The target is CapF C-terminal domain-containing protein (capsular polysaccharide assembling protein) from Bacteroidota.

Target sequence: MKITPLDSFSRDDRGYISEYTHERTGQHLIVFSKAGAVRGGHYHKGLSPSKDPEITILLSGTCTFTWRLAGELDSQSAQVVAPARVEVPPGVWHALYADTDTSFIEMNSLDEHVADTFYEE

Starting nanobody, numbered sequentially along the chain: QVQLQESGGGLVAAGGSLRLSCAASGNIHRIPAMGWYRQAPGKERELVASIIVGVITKYADSVKGRFTISRDNAKNTVYLAMASLKPEDTAVYYCAALVWKRGGGLVNNPGNYDYWGQGTQVTVSS

The two are predicted to dock like this:
Amino acid sequence: MKITPLDSFSRDDRGYISEYTHERTGQHLIVFSKAGAVRGGHYHKGLSPSKDPEITILLSGTCTFTWRLAGELDSQSAQVVAPARVEVPPGVWHALYADTDTSFIEMNSLDEHVADTFYEE
Amino acid sequence: QVQLQESGGGLVAAGGSLRLSCAASGNIHRIPAMGWYRQAPGKERELVASIIVGVITKYADSVKGRFTISRDNAKNTVYLAMASLKPEDTAVYYCAALVWKRGGGLVNNPGNYDYWGQGTQVTVSS
């Protein structure tokens, strides 16, 4: 699990501008979550290159990522403030809790996501 | 199917303490959030505390600093430690669980909780 804040290089009364690296082509997910939403509760196996690692760009808001190795009991958490890049390797169970309204891009198509999403038993 | 079994209620003097327990069984890997709600006679059920993905805790303003929610992941049991109890804390306390739906869930709305315990009475005498 790797969390990288994105630098802001224009910050004033209107807000800020930041850059992220465009690494993957094709379709990406855009996800909006209301404050109090929880998403995920799953892991990926890296069957698609877009899930090795999964790349999420948090565009707005604040969320809490919770993660652990799949099959283990104890989790880690970190609060992530936009703008930020989050990388999730295969075999890592993860969940995202929206502390505020949040928007993010996930660098994979819906089909890639569905085909490489697994739940613990 | 998820089953919730509450315990730990009772009668306690004002200023006292109680610990409620809620044991979850069944398809428990599908539960992103568990929480405690309470209902006093003639009032609507209100959130007391919730624990999200076993680590994120939220509290009603009326109980902050007095109540602590926690989870034992190995036992799939959620606890509500209640301290400095007041007569206004008198209510039936319900354990509730939200089950993962497609894309997750919304944990701060009681209408989204899928499973409820039968309730345990807490009575705080003055």

All structures and effects on binding come from modeling and have not been tested experimentally.

How do the CDR3 mutations Gly103→Asp/Gly105→Ser affect the binder's affinity? Predicted affinity decreases. Both glycines originally make backbone hydrogen bonds, to the target's Arg39 and Val38 respectively, whereas the mutant has no reliably modeled pose. Glycine's flexibility may help the loop here, and the starting design remains the parent sequence.

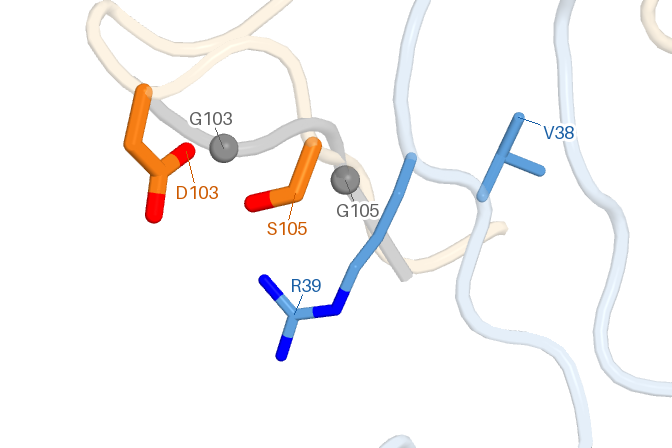
Gly103→Asp/Gly105→Ser near target Val38 and Arg39, with old side chains gray, new ones orange and target residues blue. These views use one predicted model apiece and draw its polar contacts as dashes; the text goes by what most predictions agree on, which may be fewer bonds.

Is the Arg30→Ala/Leu106→Ile mutant a better binder than the parent sequence? No, they are predicted to be on par, so the parent stays. In CDR1, Arg30 only grazes target Tyr119, leaving little to lose. In CDR3, isoleucine keeps leucine's contact with target Ala37 but gives up Gly36.

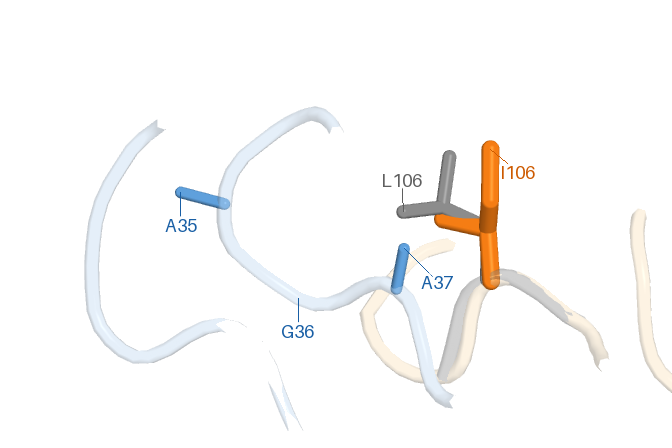
Leu106→Ile beside target Ala35, Gly36 and Ala37.

Does Gly103→Phe/Asn108→Thr in CDR3 make the binder less effective? No, it is modeled as equally effective, and neither mutation is kept. Phe103 preserves the backbone bond to target Arg39 and adds contact with target Leu110, while position 108 stays peripheral. Evidently position 103 need not be glycine.

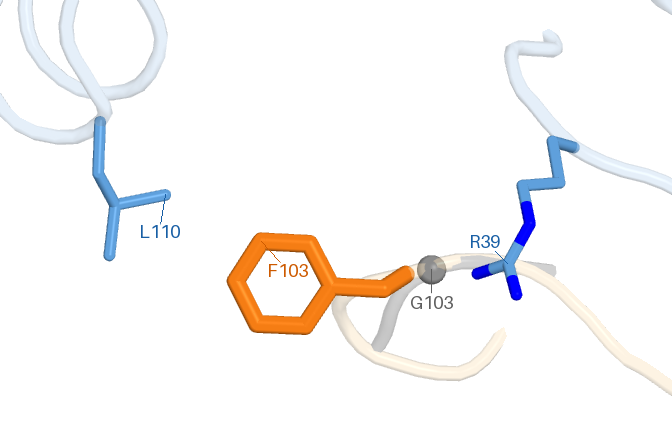
Gly103→Phe with target Arg39 and Leu110.

What does Gly103→Lys/Leu106→Ser do to affinity? Computed affinity falls, and the parent stands. Lys103 loses the bond to target Arg39, whose positive charge might repel it. Little Ser106 only brushes target Gly36 and Ala37, where leucine nestles closely. Either loss could be responsible.

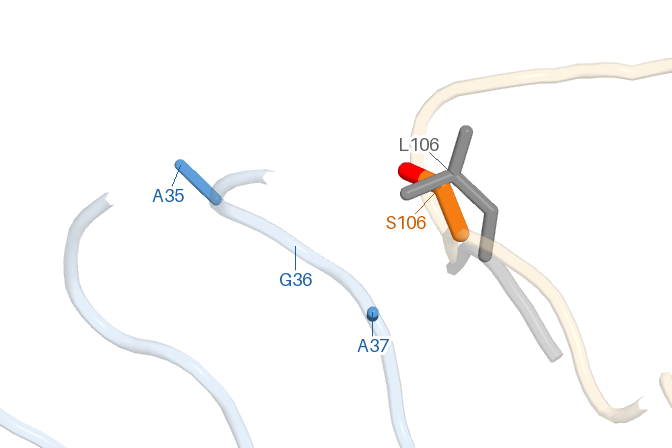
Leu106→Ser beside target Ala35, Gly36 and Ala37.

Does the Ile56→Gln/Val107→Gln mutant bind better than the parent sequence? No, it is predicted to be far poorer and is dropped. Ile56 in CDR2 normally rests on target Thr64 and Tyr97, while Val107 in CDR3 covers target Val38 and Tyr97 and pairs its backbone with Gly36. The mutant finds no dependable pose, plausibly because polar amides suit this largely hydrophobic patch badly.

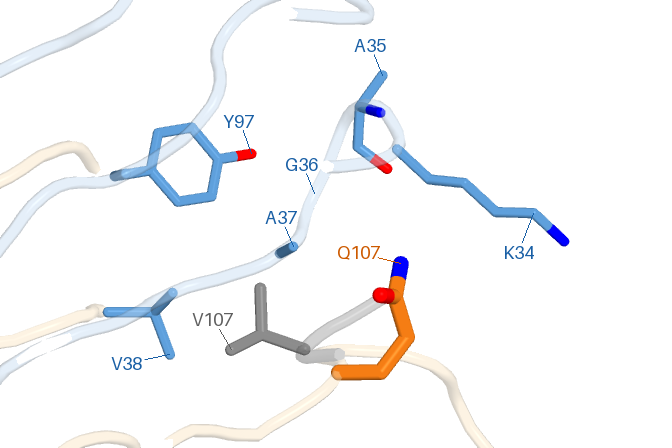
Val107→Gln, overlaid on the earlier design's pose, near target Gly36, Val38 and Tyr97.

Does Val53→Ile/Leu106→Asn weaken the binder? No, it is predicted to be more effective and becomes the parent sequence. In CDR2, the longer Ile53 trades target Thr66 and Trp93 for Val38 and Tyr97, and neighboring Val55 gains target Ser77. Asn106 retains leucine's contacts while hydrogen bonding to the backbone of target Ala35. Both the packing and the bond may contribute.

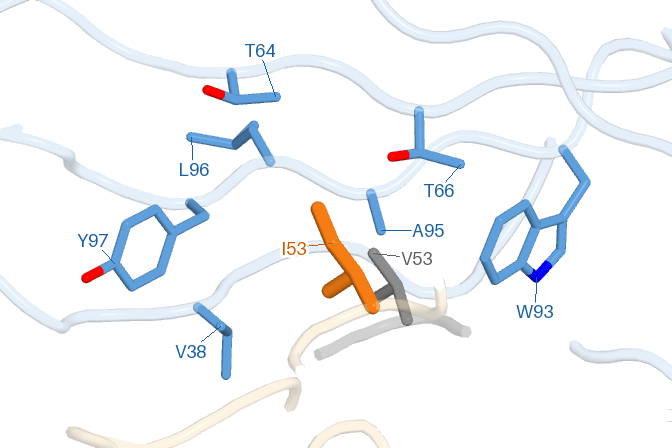
Val53→Ile among target Val38, Thr66, Trp93 and Tyr97.

How does affinity respond to Pro32→Ala/Trp100→Phe? Predicted affinity rises greatly, and both mutations carry forward. Ala32 in CDR1 touches target Val38, as proline did. Phe100 in CDR3 keeps target Arg39, Gly40, Gly41 and Ala95 but exchanges Val38 for Trp93, while Ile53 gains target Thr64. The smaller ring may seat better, though removing proline's backbone constraint could matter too.

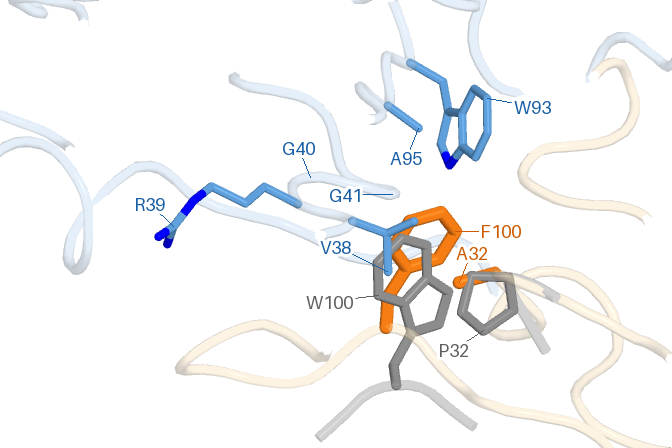
Trp100→Phe/Pro32→Ala with target Val38, Arg39, Gly40, Gly41, Trp93 and Ala95.

Is the Ala32→Glu/Arg102→Leu mutant an improvement on the parent sequence? No, it is modeled as a much poorer binder and is set aside. Glu32 still meets target Val38, putting a charge against a nonpolar side chain, while CDR3 position 102 is marginal before and after. Binder residues Ile53, Val55 and Phe100 lose target Thr64, Ser77 and Arg39 respectively and some new contacts form, suggesting a shifted interface.

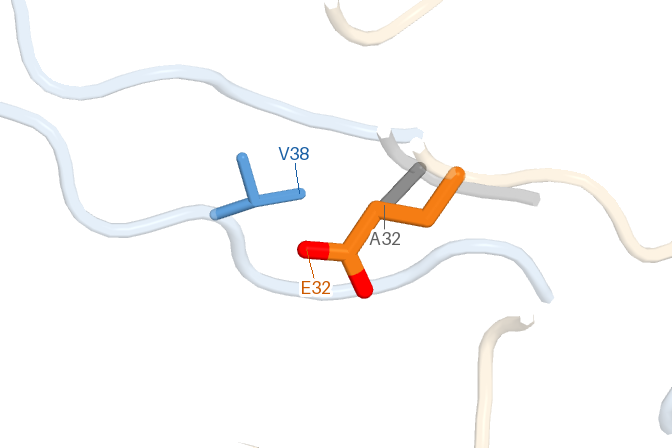
Ala32→Glu beside target Val38.

Does Ile52→Leu/Lys58→Asn in CDR2 make binding less effective? Yes, according to the prediction, so the parent stays. Leu52 keeps target Tyr97 and adds Val38, but the shorter Asn58 loses lysine's hydrogen bond to Tyr97. Binder Ala32 also leaves Val38, so the missing bond and altered packing are both suspects.

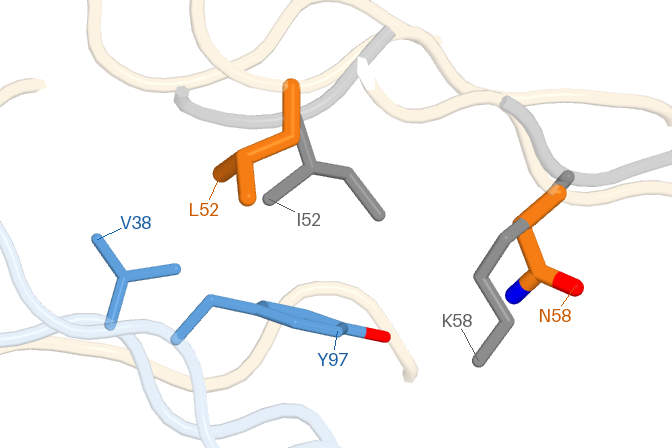
Ile52→Leu/Lys58→Asn with target Val38 and Tyr97.

What is the effect of Ile56→Val/Arg102→Leu on affinity? None is discernible in the prediction, and the parent is retained. Valine, one carbon shorter, still covers target Thr64 and Tyr97, and Leu102 loses only a faint touch on target Val114. Since Leu102 is tolerated here, Glu32 looks the likelier cause of the earlier drop.

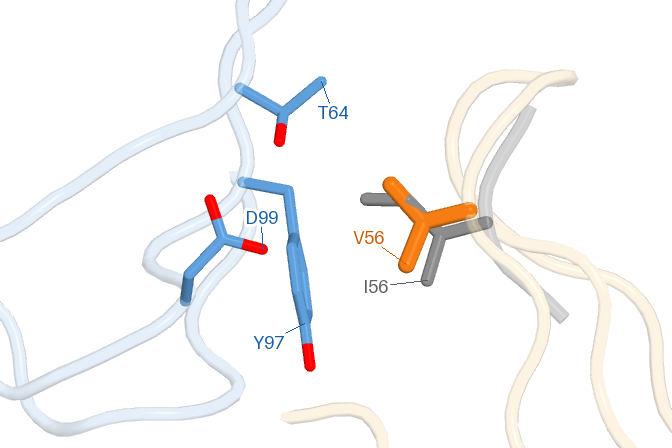
Ile56→Val near target Thr64, Tyr97 and Asp99.

Would the Ile52→Leu/Gly104→Glu mutant outperform the parent sequence? No, it is expected to bind far more poorly and is discarded. Leu52 holds target Tyr97, but Glu104 in CDR3 loses glycine's light touch on target Val38. More tellingly, binder Gly105 loses its backbone bond to Val38, so replacing the adjacent glycine may distort the loop.

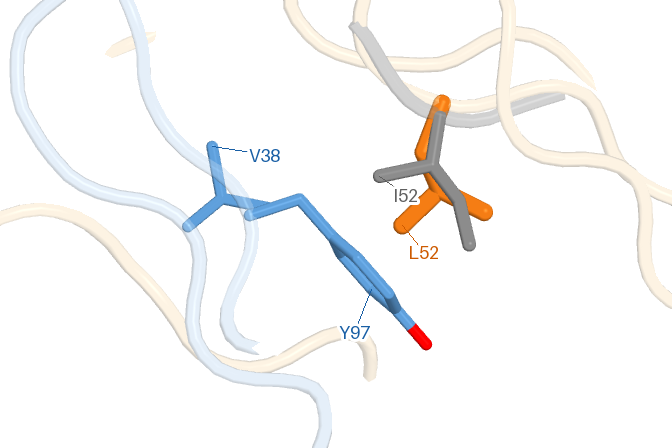
Ile52→Leu beside target Val38 and Tyr97.

Does Phe100→Val/Gly103→Gln leave the binder less effective? Yes, modeled binding is weaker, and the parent stands. Gln103 regains the backbone bond to target Arg39, which this parent's glycine lacks. Val100, however, only skims target Gly40, Gly41 and Tyr119, and seems too small to replace a ring spanning Arg39 to Gly41, Trp93 and Ala95.

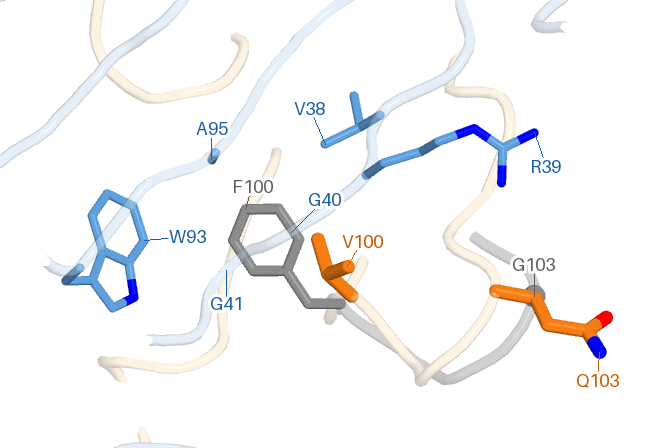
Phe100→Val/Gly103→Gln with target Arg39, Gly40, Gly41, Trp93 and Ala95.

How does Phe100→Trp/Val107→Gly change affinity? Predicted affinity decreases, so neither mutation is adopted. Tryptophan makes all of phenylalanine's contacts and adds target Val38, but binder Ala32 loses that residue. Gly107 keeps the backbone bond to target Gly36 yet has no side chain to cover Val38. Crowding by the larger ring or the missing valine could explain the decline.

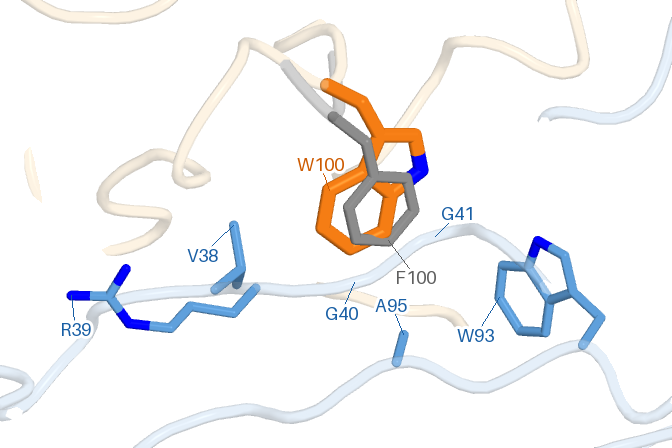
Phe100→Trp among target Val38, Arg39, Gly40, Gly41, Trp93 and Ala95.

Is the Ile52→Leu/Gly105→Leu mutant a better binder than the parent sequence? No, it is computed to be far poorer and is not kept. Leu52 still meets target Tyr97, and Leu105 preserves the backbone bond to target Val38 while adding side-chain contact. Yet binder Arg30, Ala32 and Ile53 lose target Tyr119, Val38 and Thr64 respectively. Every Leu52 mutant fares worse, as does every replacement of Gly105, so the blame cannot be divided.

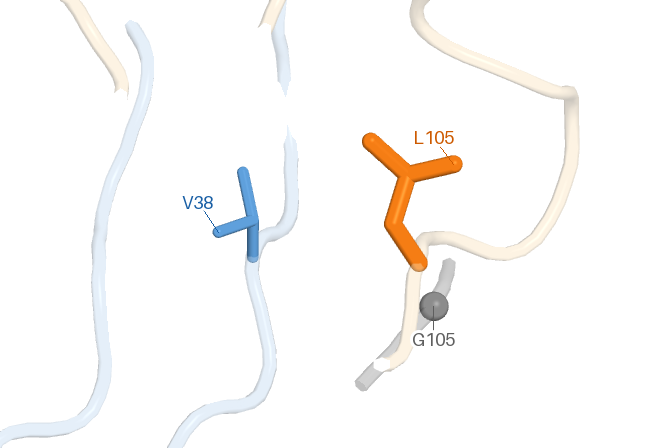
Gly105→Leu beside target Val38.

Does Ile56→Val/Gly103→His make the binder less effective? No, it is predicted to be more effective, and both mutations are kept. Val56 covers target Thr64 and Tyr97 as isoleucine does, and neither glycine nor histidine at 103 makes a lasting contact. Val56 brought no gain alongside Leu102, which hints at a role for His103, but the contacts do not explain the improvement.

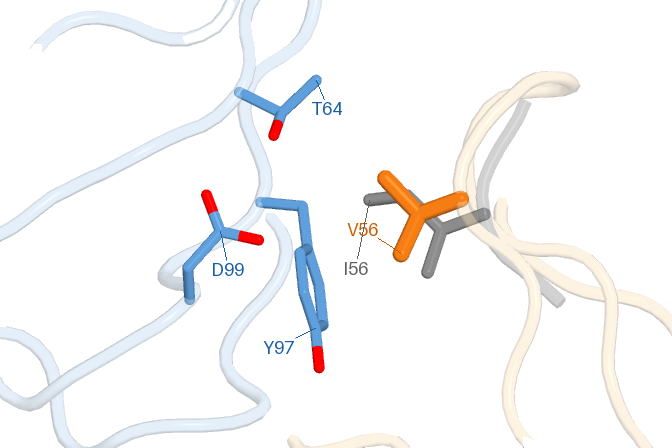
Ile56→Val near target Thr64, Tyr97 and Asp99.

That mutant is the best design overall, with a confidently modeled interface and far better predicted binding than the start. It carries Pro32→Ala/Val53→Ile/Ile56→Val/Trp100→Phe/Gly103→His/Leu106→Asn.

Final sequence: QVQLQESGGGLVAAGGSLRLSCAASGNIHRIAAMGWYRQAPGKERELVASIIIGVVTKYADSVKGRFTISRDNAKNTVYLAMASLKPEDTAVYYCAALVFKRHGGNVNNPGNYDYWGQGTQVTVSS

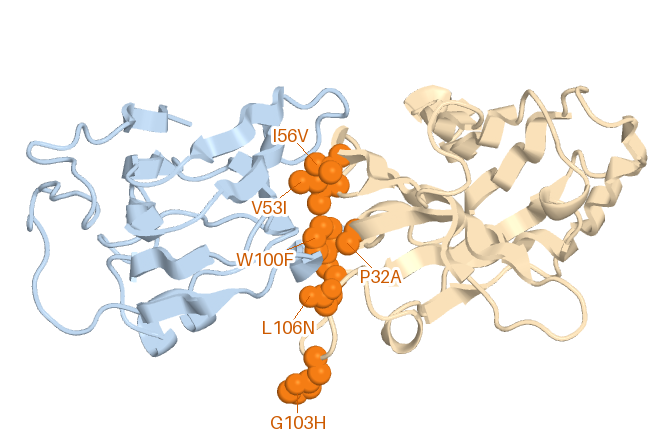
The final complex, with the target pale blue, the binder pale orange and the side chains that differ from the start as orange spheres.

So what does this target want from a binder? The predictions favor a CDR3 that pairs backbones with the target, Gly105 to Val38 and Val107 to Gly36, while binder Asn106 bonds to target Ala35. They favor phenylalanine at binder position 100, lying across target Arg39 to Gly41, Trp93 and Ala95, and a small nonpolar residue at 32 against target Val38. In CDR2, they favor branched hydrophobic side chains, Ile52, Ile53 and Val56, around target Tyr97 and Thr64, with binder Lys58 hydrogen bonding to that tyrosine.

Because the mutations come in pairs, the warnings about individual binder positions are inferences. The predictions argue against charge at 32, leucine at 52, glutamine at 56 or 107, shortening Lys58, losing the ring at 100, stripping Val107 of its side chain, and replacing Gly104 or Gly105.